# Reading a nanobody interface with a phage tail assembly protein

How does a binder grip a surface where greasy side chains lie beside charges and exposed backbone? Burying nonpolar groups is favorable, but a polar group that loses its water needs a new partner. That is the problem posed by this largely helical site on a phage tail assembly protein from Zooshikellaceae.

Target sequence, possibly one domain of the protein: MTTLNTVELKEPITRGKKTLDKISLREPRAGELRGLELMSIVRMDVNSLRILLPRISELNANEVDQLHPADLTKLASEITVFLAG

Starting nanobody (VHH): QVQLVESGGGLVQAGGSLRLSCAASGSISNFLFLGWYRQAPGKQRELVAAILRGGLTFYADSVKGRFTISRDNAKNTVYLQMNSLKPGDTAVYYCNLRRREGGDLQPYWGQGTQVTVSS

Here is the predicted structure of the unmutated complex.
Amino acid sequence: MTTLNTVELKEPITRGKKTLDKISLREPRAGELRGLELMSIVRMDVNSLRILLPRISELNANEVDQLHPADLTKLASEITVFLAG
Amino acid sequence: QVQLVESGGGLVQAGGSLRLSCAASGSISNFLFLGWYRQAPGKQRELVAAILRGGLTFYADSVKGRFTISRDNAKNTVYLQMNSLKPGDTAVYYCNLRRREGGDLQPYWGQGTQVTVSS
Repeated sequence: MTTLNTVELKEPITRGKKTLDKISLREPRAGELRGLELMSIVRMDVNSLRILLPRISELNANEVDQLHPADLTKLASEITVFLAG
Repeated sequence: QVQLVESGGGLVQAGGSLRLSCAASGSISNFLFLGWYRQAPGKQRELVAAILRGGLTFYADSVKGRFTISRDNAKNTVYLQMNSLKPGDTAVYYCNLRRREGGDLQPYWGQGTQVTVSS
């Protein structure tokens, strides 16, 4: 069963005429983690998160760039939950 | 509400060892992230070591092979064994534990303990 975590954004982002106020994250598999160090994810490295989030959510890289810092931190925290099992 | 108290810091000569303890006022078994950070004067706080609930551990490159993080759920305590200490390890060390409370992963921080490594 694939686990999905939904994160409600403090500051929704705009996609055309639509507003994204909730982001669904799926558990990353080894393929999505390729090229990334797990330590960089755990320490919330912004560059690593910008690479990982489009692989495991509906966000694209440009939309990750638009996230409020608190929302990015919240998404990173949810990824850590997946790594904790 | 969980309170964290670090201990075990102090002054030590280079090459020496210290064991830091982070005692929690309640159970640590439901925390997803248990970690140690450090901050030297004029520098950003950095993650030194972490252990996740499932047992996966992480270490900063600068401490690999010298530091070991561990936990004792029965004593509600997280440890950082620091061996082969160098002057560059001088910093205030903080424990950080994270637990899901409601929909959010809530961080808890200790007050910090000073580690000073003299040459």

All structures and outcomes here are computed, with no laboratory measurement behind them. Numbering runs sequentially along each chain rather than following an antibody scheme. Every mutation is in the binder, and each mutant is made from and compared with the current lead, initially the starting nanobody.

1. If Arg98Glu is made, does binding to the target suffer? Prediction: yes, it suffers. Arg98 in CDR3 only grazes target Met44, yet reversing its charge leaves the complex without a reliable model. So marginal a contact does not explain the loss.

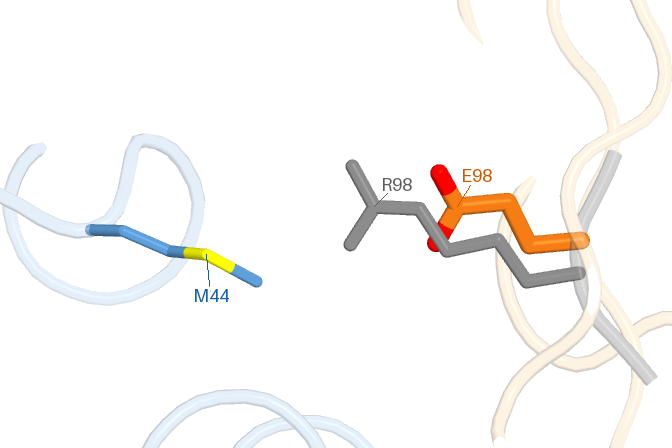
Arg98Glu near target Met44, with the old side chain gray, the new one orange and target residues blue. Each close-up shows one of several predicted models, with close polar atoms joined by dashes; the text counts only contacts that most of the models share.

2. True or false: with Arg53Leu, the binder holds the target less well than the current lead does. Prediction: true. Arg53 in CDR2 hydrogen-bonds to the backbone of target Gly85, and the mutant cannot be placed with confidence. Leucine's side chain cannot donate that bond, a plausible cause.

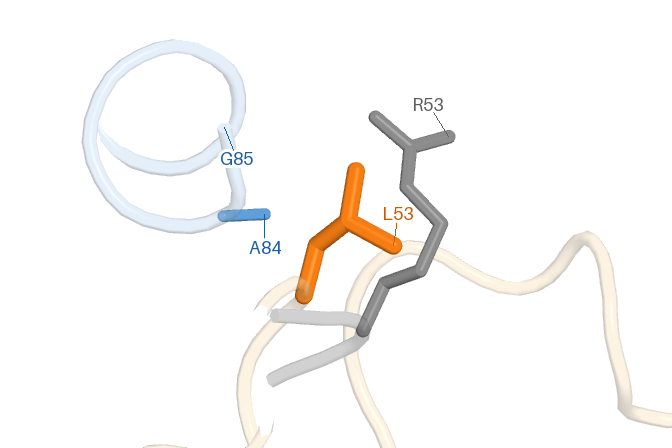
Arg53Leu laid onto the earlier design's pose, with target Ala84 and Gly85.

3. Weaker or stronger: the binder with Gly54Ala? Prediction: weaker. Gly54 in CDR2 makes a backbone-to-backbone hydrogen bond with target Ala84, whereas the mutant's position is uncertain. The loop may need a backbone shape that glycine adopts more easily than alanine.

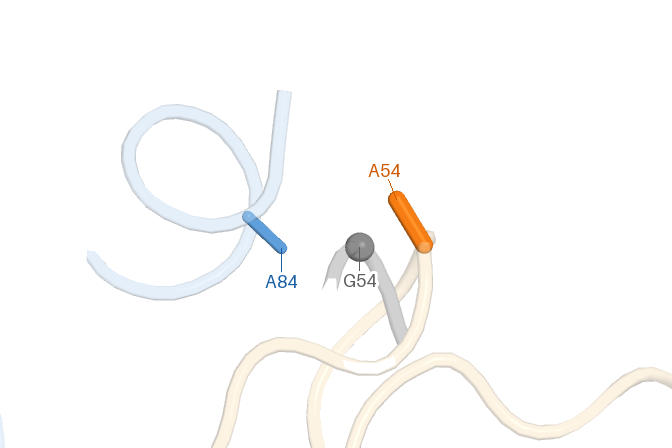
Gly54Ala beside target Ala84.

4. Does Leu52Ile improve recognition of the target? Prediction: no, recognition worsens. Leu52 in CDR2 rests against target Leu83 and Ala84, and no dependable pose emerges with isoleucine. The two are equally large and both nonpolar, so branching nearer the backbone may spoil the fit.

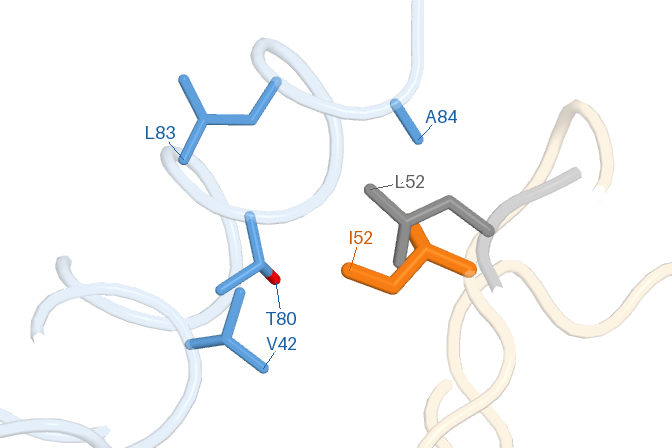
Leu52Ile with target Val42, Thr80, Leu83 and Ala84.

5. Does Tyr59Trp make this binder stickier to the target? Prediction: no, less sticky. Tyr59 in CDR2 just brushes target Met39, and the larger ring yields no trustworthy complex. The contacts offer no clear reason.

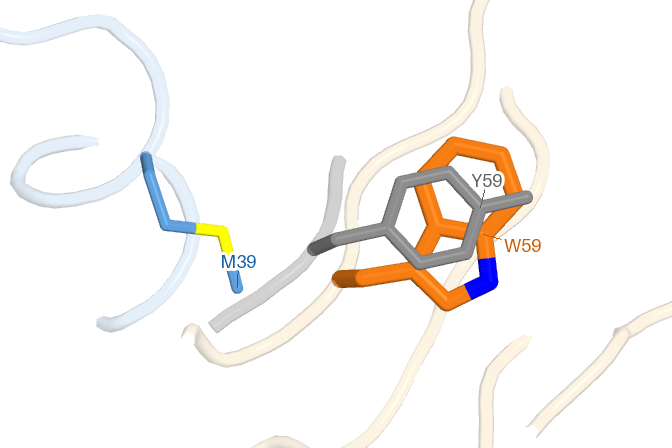
Tyr59Trp near target Met39.

6. Would you keep the Gln106Tyr mutant or drop it? Prediction: drop it; binding suffers. Gln106 in CDR3 has no lasting contact with the target, yet tyrosine leaves the docking uncertain. Any effect may be indirect, perhaps through loop shape.

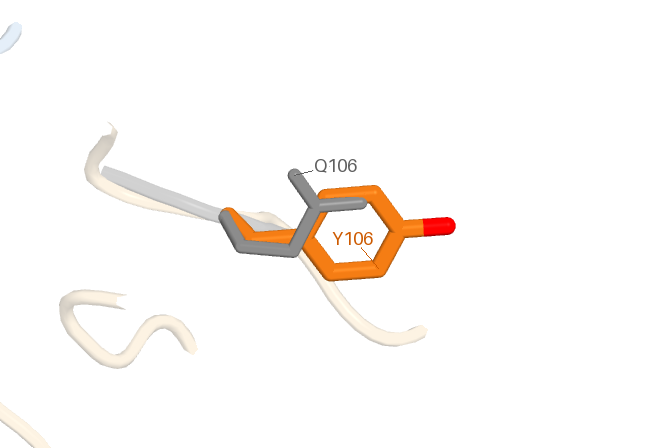
Gln106Tyr laid onto the earlier design's pose, with no target residue close enough to draw.

7. If Leu56Phe is made, does binding suffer? Prediction: yes, it does. Leu56 in CDR2 lightly touches target Leu83, and the mutant has no reliable placement. A rigid aromatic ring may be hard to accommodate at this edge of the interface.

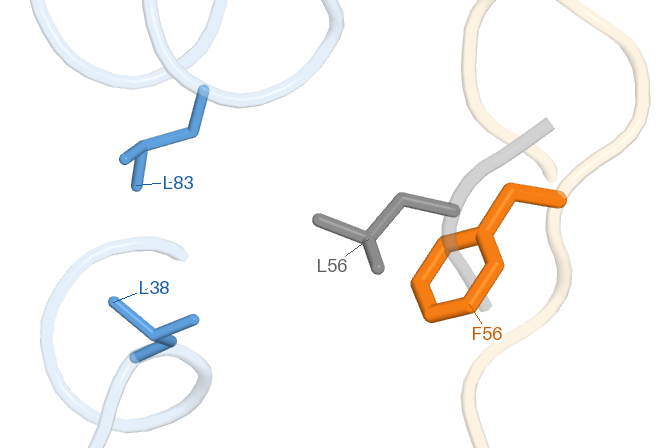
Leu56Phe with target Leu38 and Leu83.

8. True or false: with Phe58Asn, the binder falls behind the current lead. Prediction: true, it binds less well. Phe58 in CDR2 covers target Leu38, Met39 and Val42, while asparagine gives no convincing pose. A small polar amide is probably a poor partner for this greasy patch.

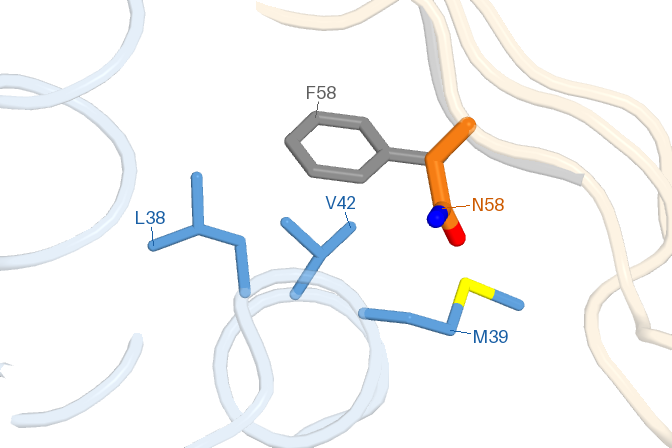
Phe58Asn laid onto the earlier design's pose, with target Leu38, Met39 and Val42.

9. Weaker or stronger: the binder with Arg53Ser? Prediction: weaker. As with leucine here, the complex becomes uncertain. Serine can donate a hydrogen bond, but may be too short to reach target Gly85. Together, the two mutants suggest that arginine's reach or charge matters.

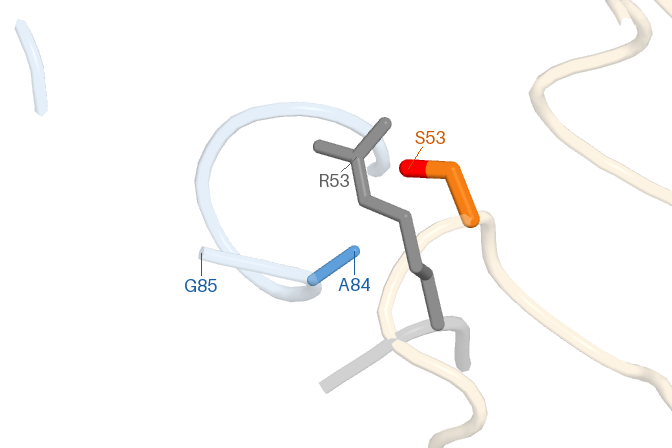
Arg53Ser with target Ala84 and Gly85.

10. Does Leu105Arg improve recognition of the target? Prediction: no, it worsens. Leu105 in CDR3 lies against target Ser77 and Val81, and the arginine mutant cannot be confidently docked. Although target Glu78 is nearby, a positive charge seems a poor trade for nonpolar contact.

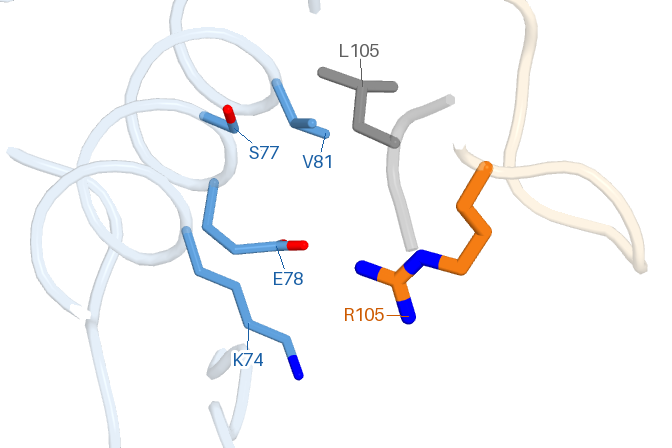
Leu105Arg laid onto the earlier design's pose, with target Lys74, Ser77, Glu78 and Val81.

11. Does Phe58Leu make this binder stickier? Prediction: yes, far stickier. Leucine meets the same target residues as phenylalanine: Leu38, Met39 and Val42. Unchanged partners cannot explain the gain, but a smaller, more flexible side chain may sit better while keeping the nonpolar character that asparagine lacks. This mutant becomes the current lead.

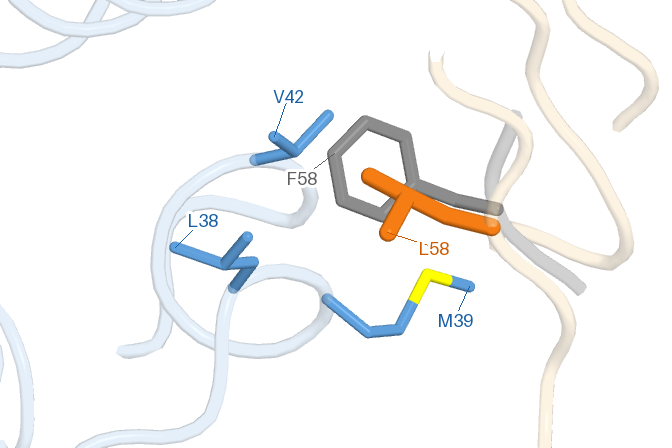
Phe58Leu against target Leu38, Met39 and Val42.

12. Would you keep the Leu56Pro mutant or drop it? Prediction: drop it; binding weakens. In the current lead, Leu56 skims target Leu38. Proline skims both Leu38 and Leu83, but binder Arg53 loses its hydrogen bond to target Gly85. Proline's constrained backbone may distort CDR2.

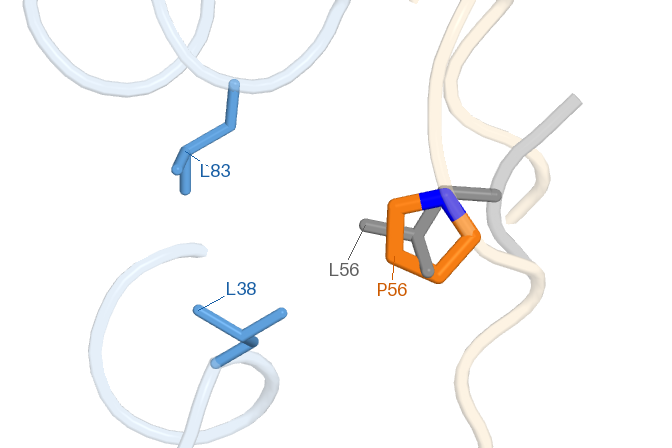
Leu56Pro with target Leu38 and Leu83.

13. If Leu56Phe is made now, alongside Leu58, does binding suffer? Prediction: yes, severely. A light contact with target Leu38 gives way to a complex with no dependable pose. Phenylalanine is disfavored in both backgrounds, suggesting that this position tolerates less than its sparse contacts imply.

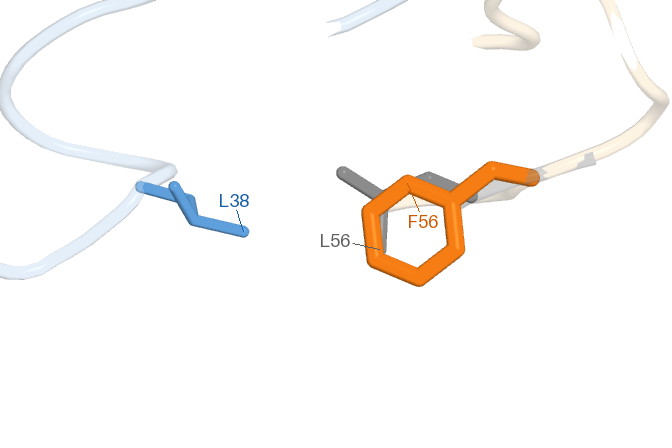
Leu56Phe near target Leu38.

14. True or false: with Gly54Asn, the binder holds the target less well than the current lead does. Prediction: false; it binds better. Asn54 keeps the backbone bond to target Ala84, nestles against that residue and adds a hydrogen bond to the backbone of target Leu83. Alanine's side chain cannot make such a bond, and asparagine also adopts glycine-like backbone shapes more readily. Either could explain the difference, although alanine was tried in an earlier background. The current lead now carries Asn54 and Leu58.

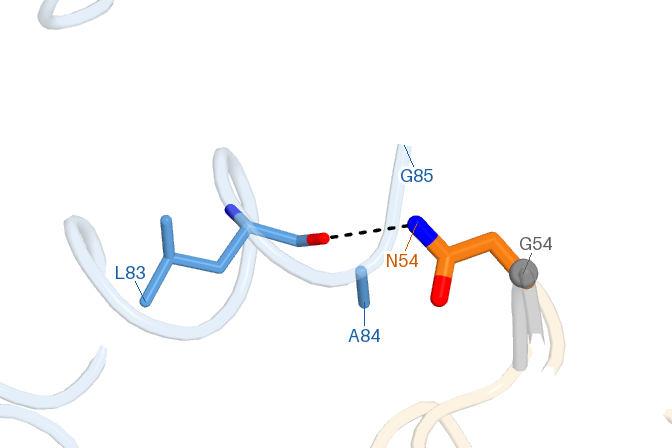
Gly54Asn with target Leu83, Ala84 and Gly85.

15. Weaker or stronger: the binder with Phe33Leu? Prediction: weaker. Both side chains at this CDR1 position contact target Val42, and binder Asn54 even gains a hydrogen bond to the backbone of target Ala84. The contacts do not account for the loss, though the ring may fill this space more completely.

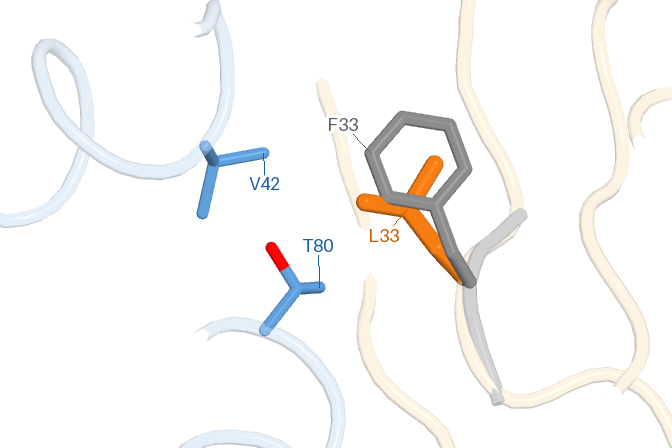
Phe33Leu with target Val42 and Thr80.

16. Does Leu105Gln improve recognition of the target? Prediction: no, recognition is far worse. Glutamine still touches target Ser77 and hydrogen-bonds to its backbone, while binder Asn54 gains a bond to the backbone of target Ala84. However, position 105 loses its contact with target Val81. The added bonds apparently cannot repay that lost nonpolar cover.

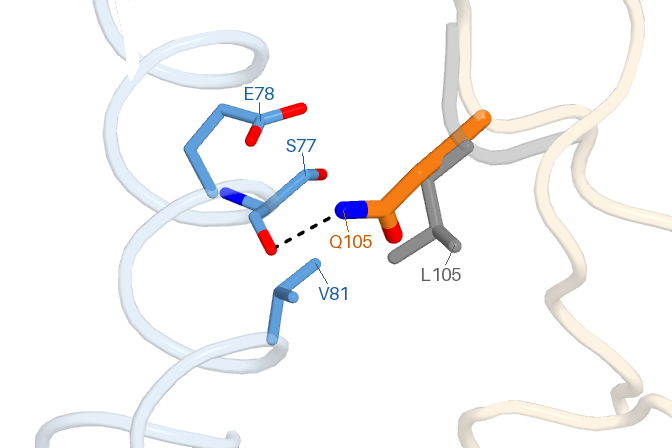
Leu105Gln with target Ser77, Glu78 and Val81.

17. Does Arg100Leu make this binder stickier? Prediction: no, less sticky. Arg100 in CDR3 forms a salt bridge with target Glu78, whereas leucine only brushes target Val81. Binder Leu105 also shifts from target Val81 to Thr80. The lost charge pair probably costs binding, and the shift may add to it.

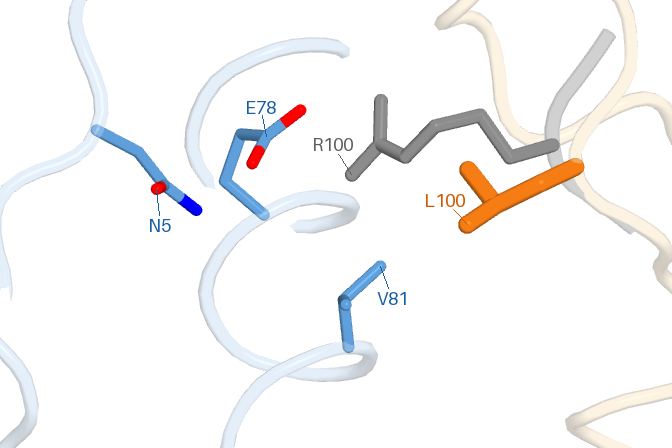
Arg100Leu with target Asn5, Glu78 and Val81.

18. Would you keep the Leu32Phe mutant or drop it? Prediction: keep it; binding improves. Leu32 in CDR1 contacts target Val81 and Ala84, while phenylalanine lies against Thr80 and Val81. Binder Leu105 also gains contact with target Glu78. The broader ring may cover this helix face better. Phe32 joins Asn54 and Leu58 in the current lead.

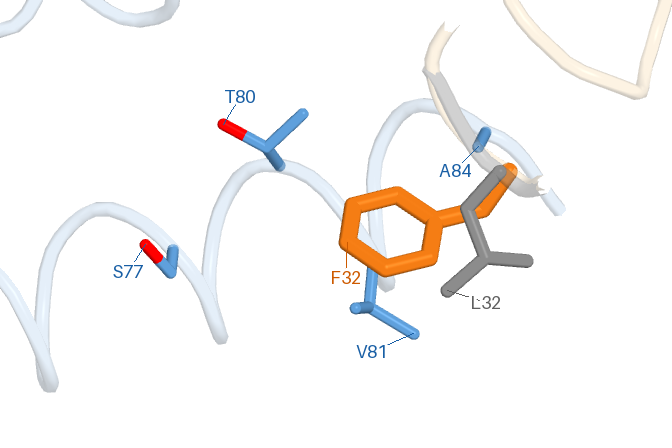
Leu32Phe with target Ser77, Thr80, Val81 and Ala84.

19. If Leu105Lys is made, does binding suffer? Prediction: yes, it suffers. Leu105 touches target Ser77, Glu78 and Val81, but lysine makes no steady contact. Binder Arg100 gains a contact with target Val81, which evidently does not compensate. As with arginine and glutamine, a polar tip seems unsuited to this spot.

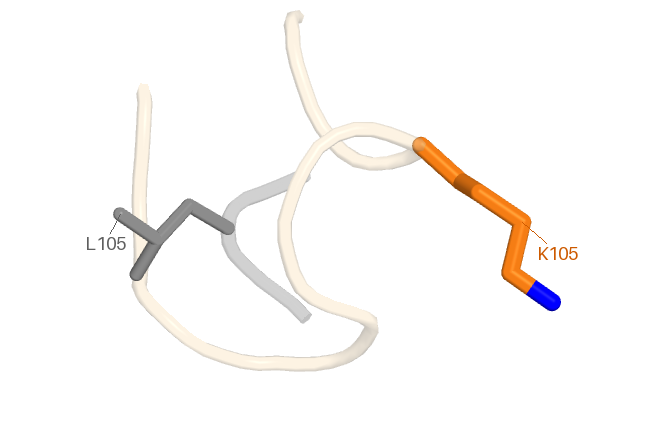
Leu105Lys, with the old binder laid onto the new pose and no target residue close enough to draw.

The best design overall is mutant 18, which combines Leu32Phe, Gly54Asn and Phe58Leu. It is predicted to bind far better than the starting nanobody, and its interface is modelled with confidence.

Final sequence: QVQLVESGGGLVQAGGSLRLSCAASGSISNFFFLGWYRQAPGKQRELVAAILRNGLTLYADSVKGRFTISRDNAKNTVYLQMNSLKPGDTAVYYCNLRRREGGDLQPYWGQGTQVTVSS

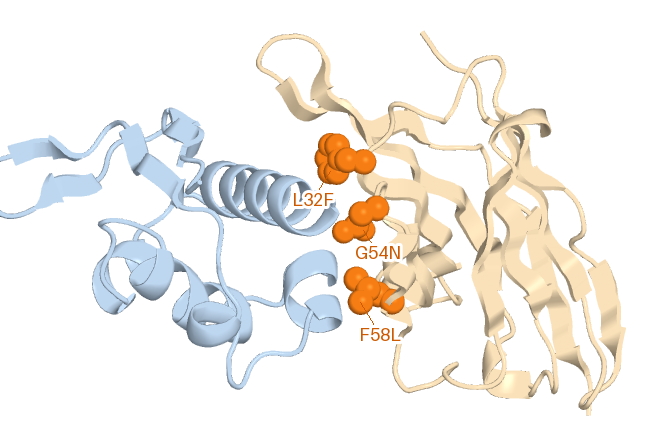
The whole final complex, with the target pale blue, the binder pale orange and side chains that differ from the start as orange spheres.

What does this target want from a binder? The predictions favor well-fitted nonpolar cover on two helical patches. Over target Leu38, Met39 and Val42, they prefer leucine at binder position 58 and phenylalanine at 33, with framework Leu47 also in contact but untested. Along the target helix from Ser77 to Ala84, they favor binder Phe32, Leu52 and Leu105. Shape appears to matter locally, since phenylalanine is preferred to leucine at 32 and 33, and leucine to phenylalanine at 56 and 58.

The predictions also favor polar groups with specific partners: binder Asn54 with the backbone of target Leu83 and Ala84, Arg53 with the backbone of target Gly85, and Arg100 with target Glu78. Binder Asp61 sits near the like-charged target Glu37, a possible repulsion that no mutant tests.

They argue against polar or charged replacements at binder position 105, asparagine at 58, isoleucine at 52, alanine at 54, proline at 56 and giving up either Arg53 or Arg100. Arg98, Tyr59 and Gln106 contact the target little or not at all, yet the one mutation tried at each lowers predicted binding, so sparse contact is no assurance that a position is free to change.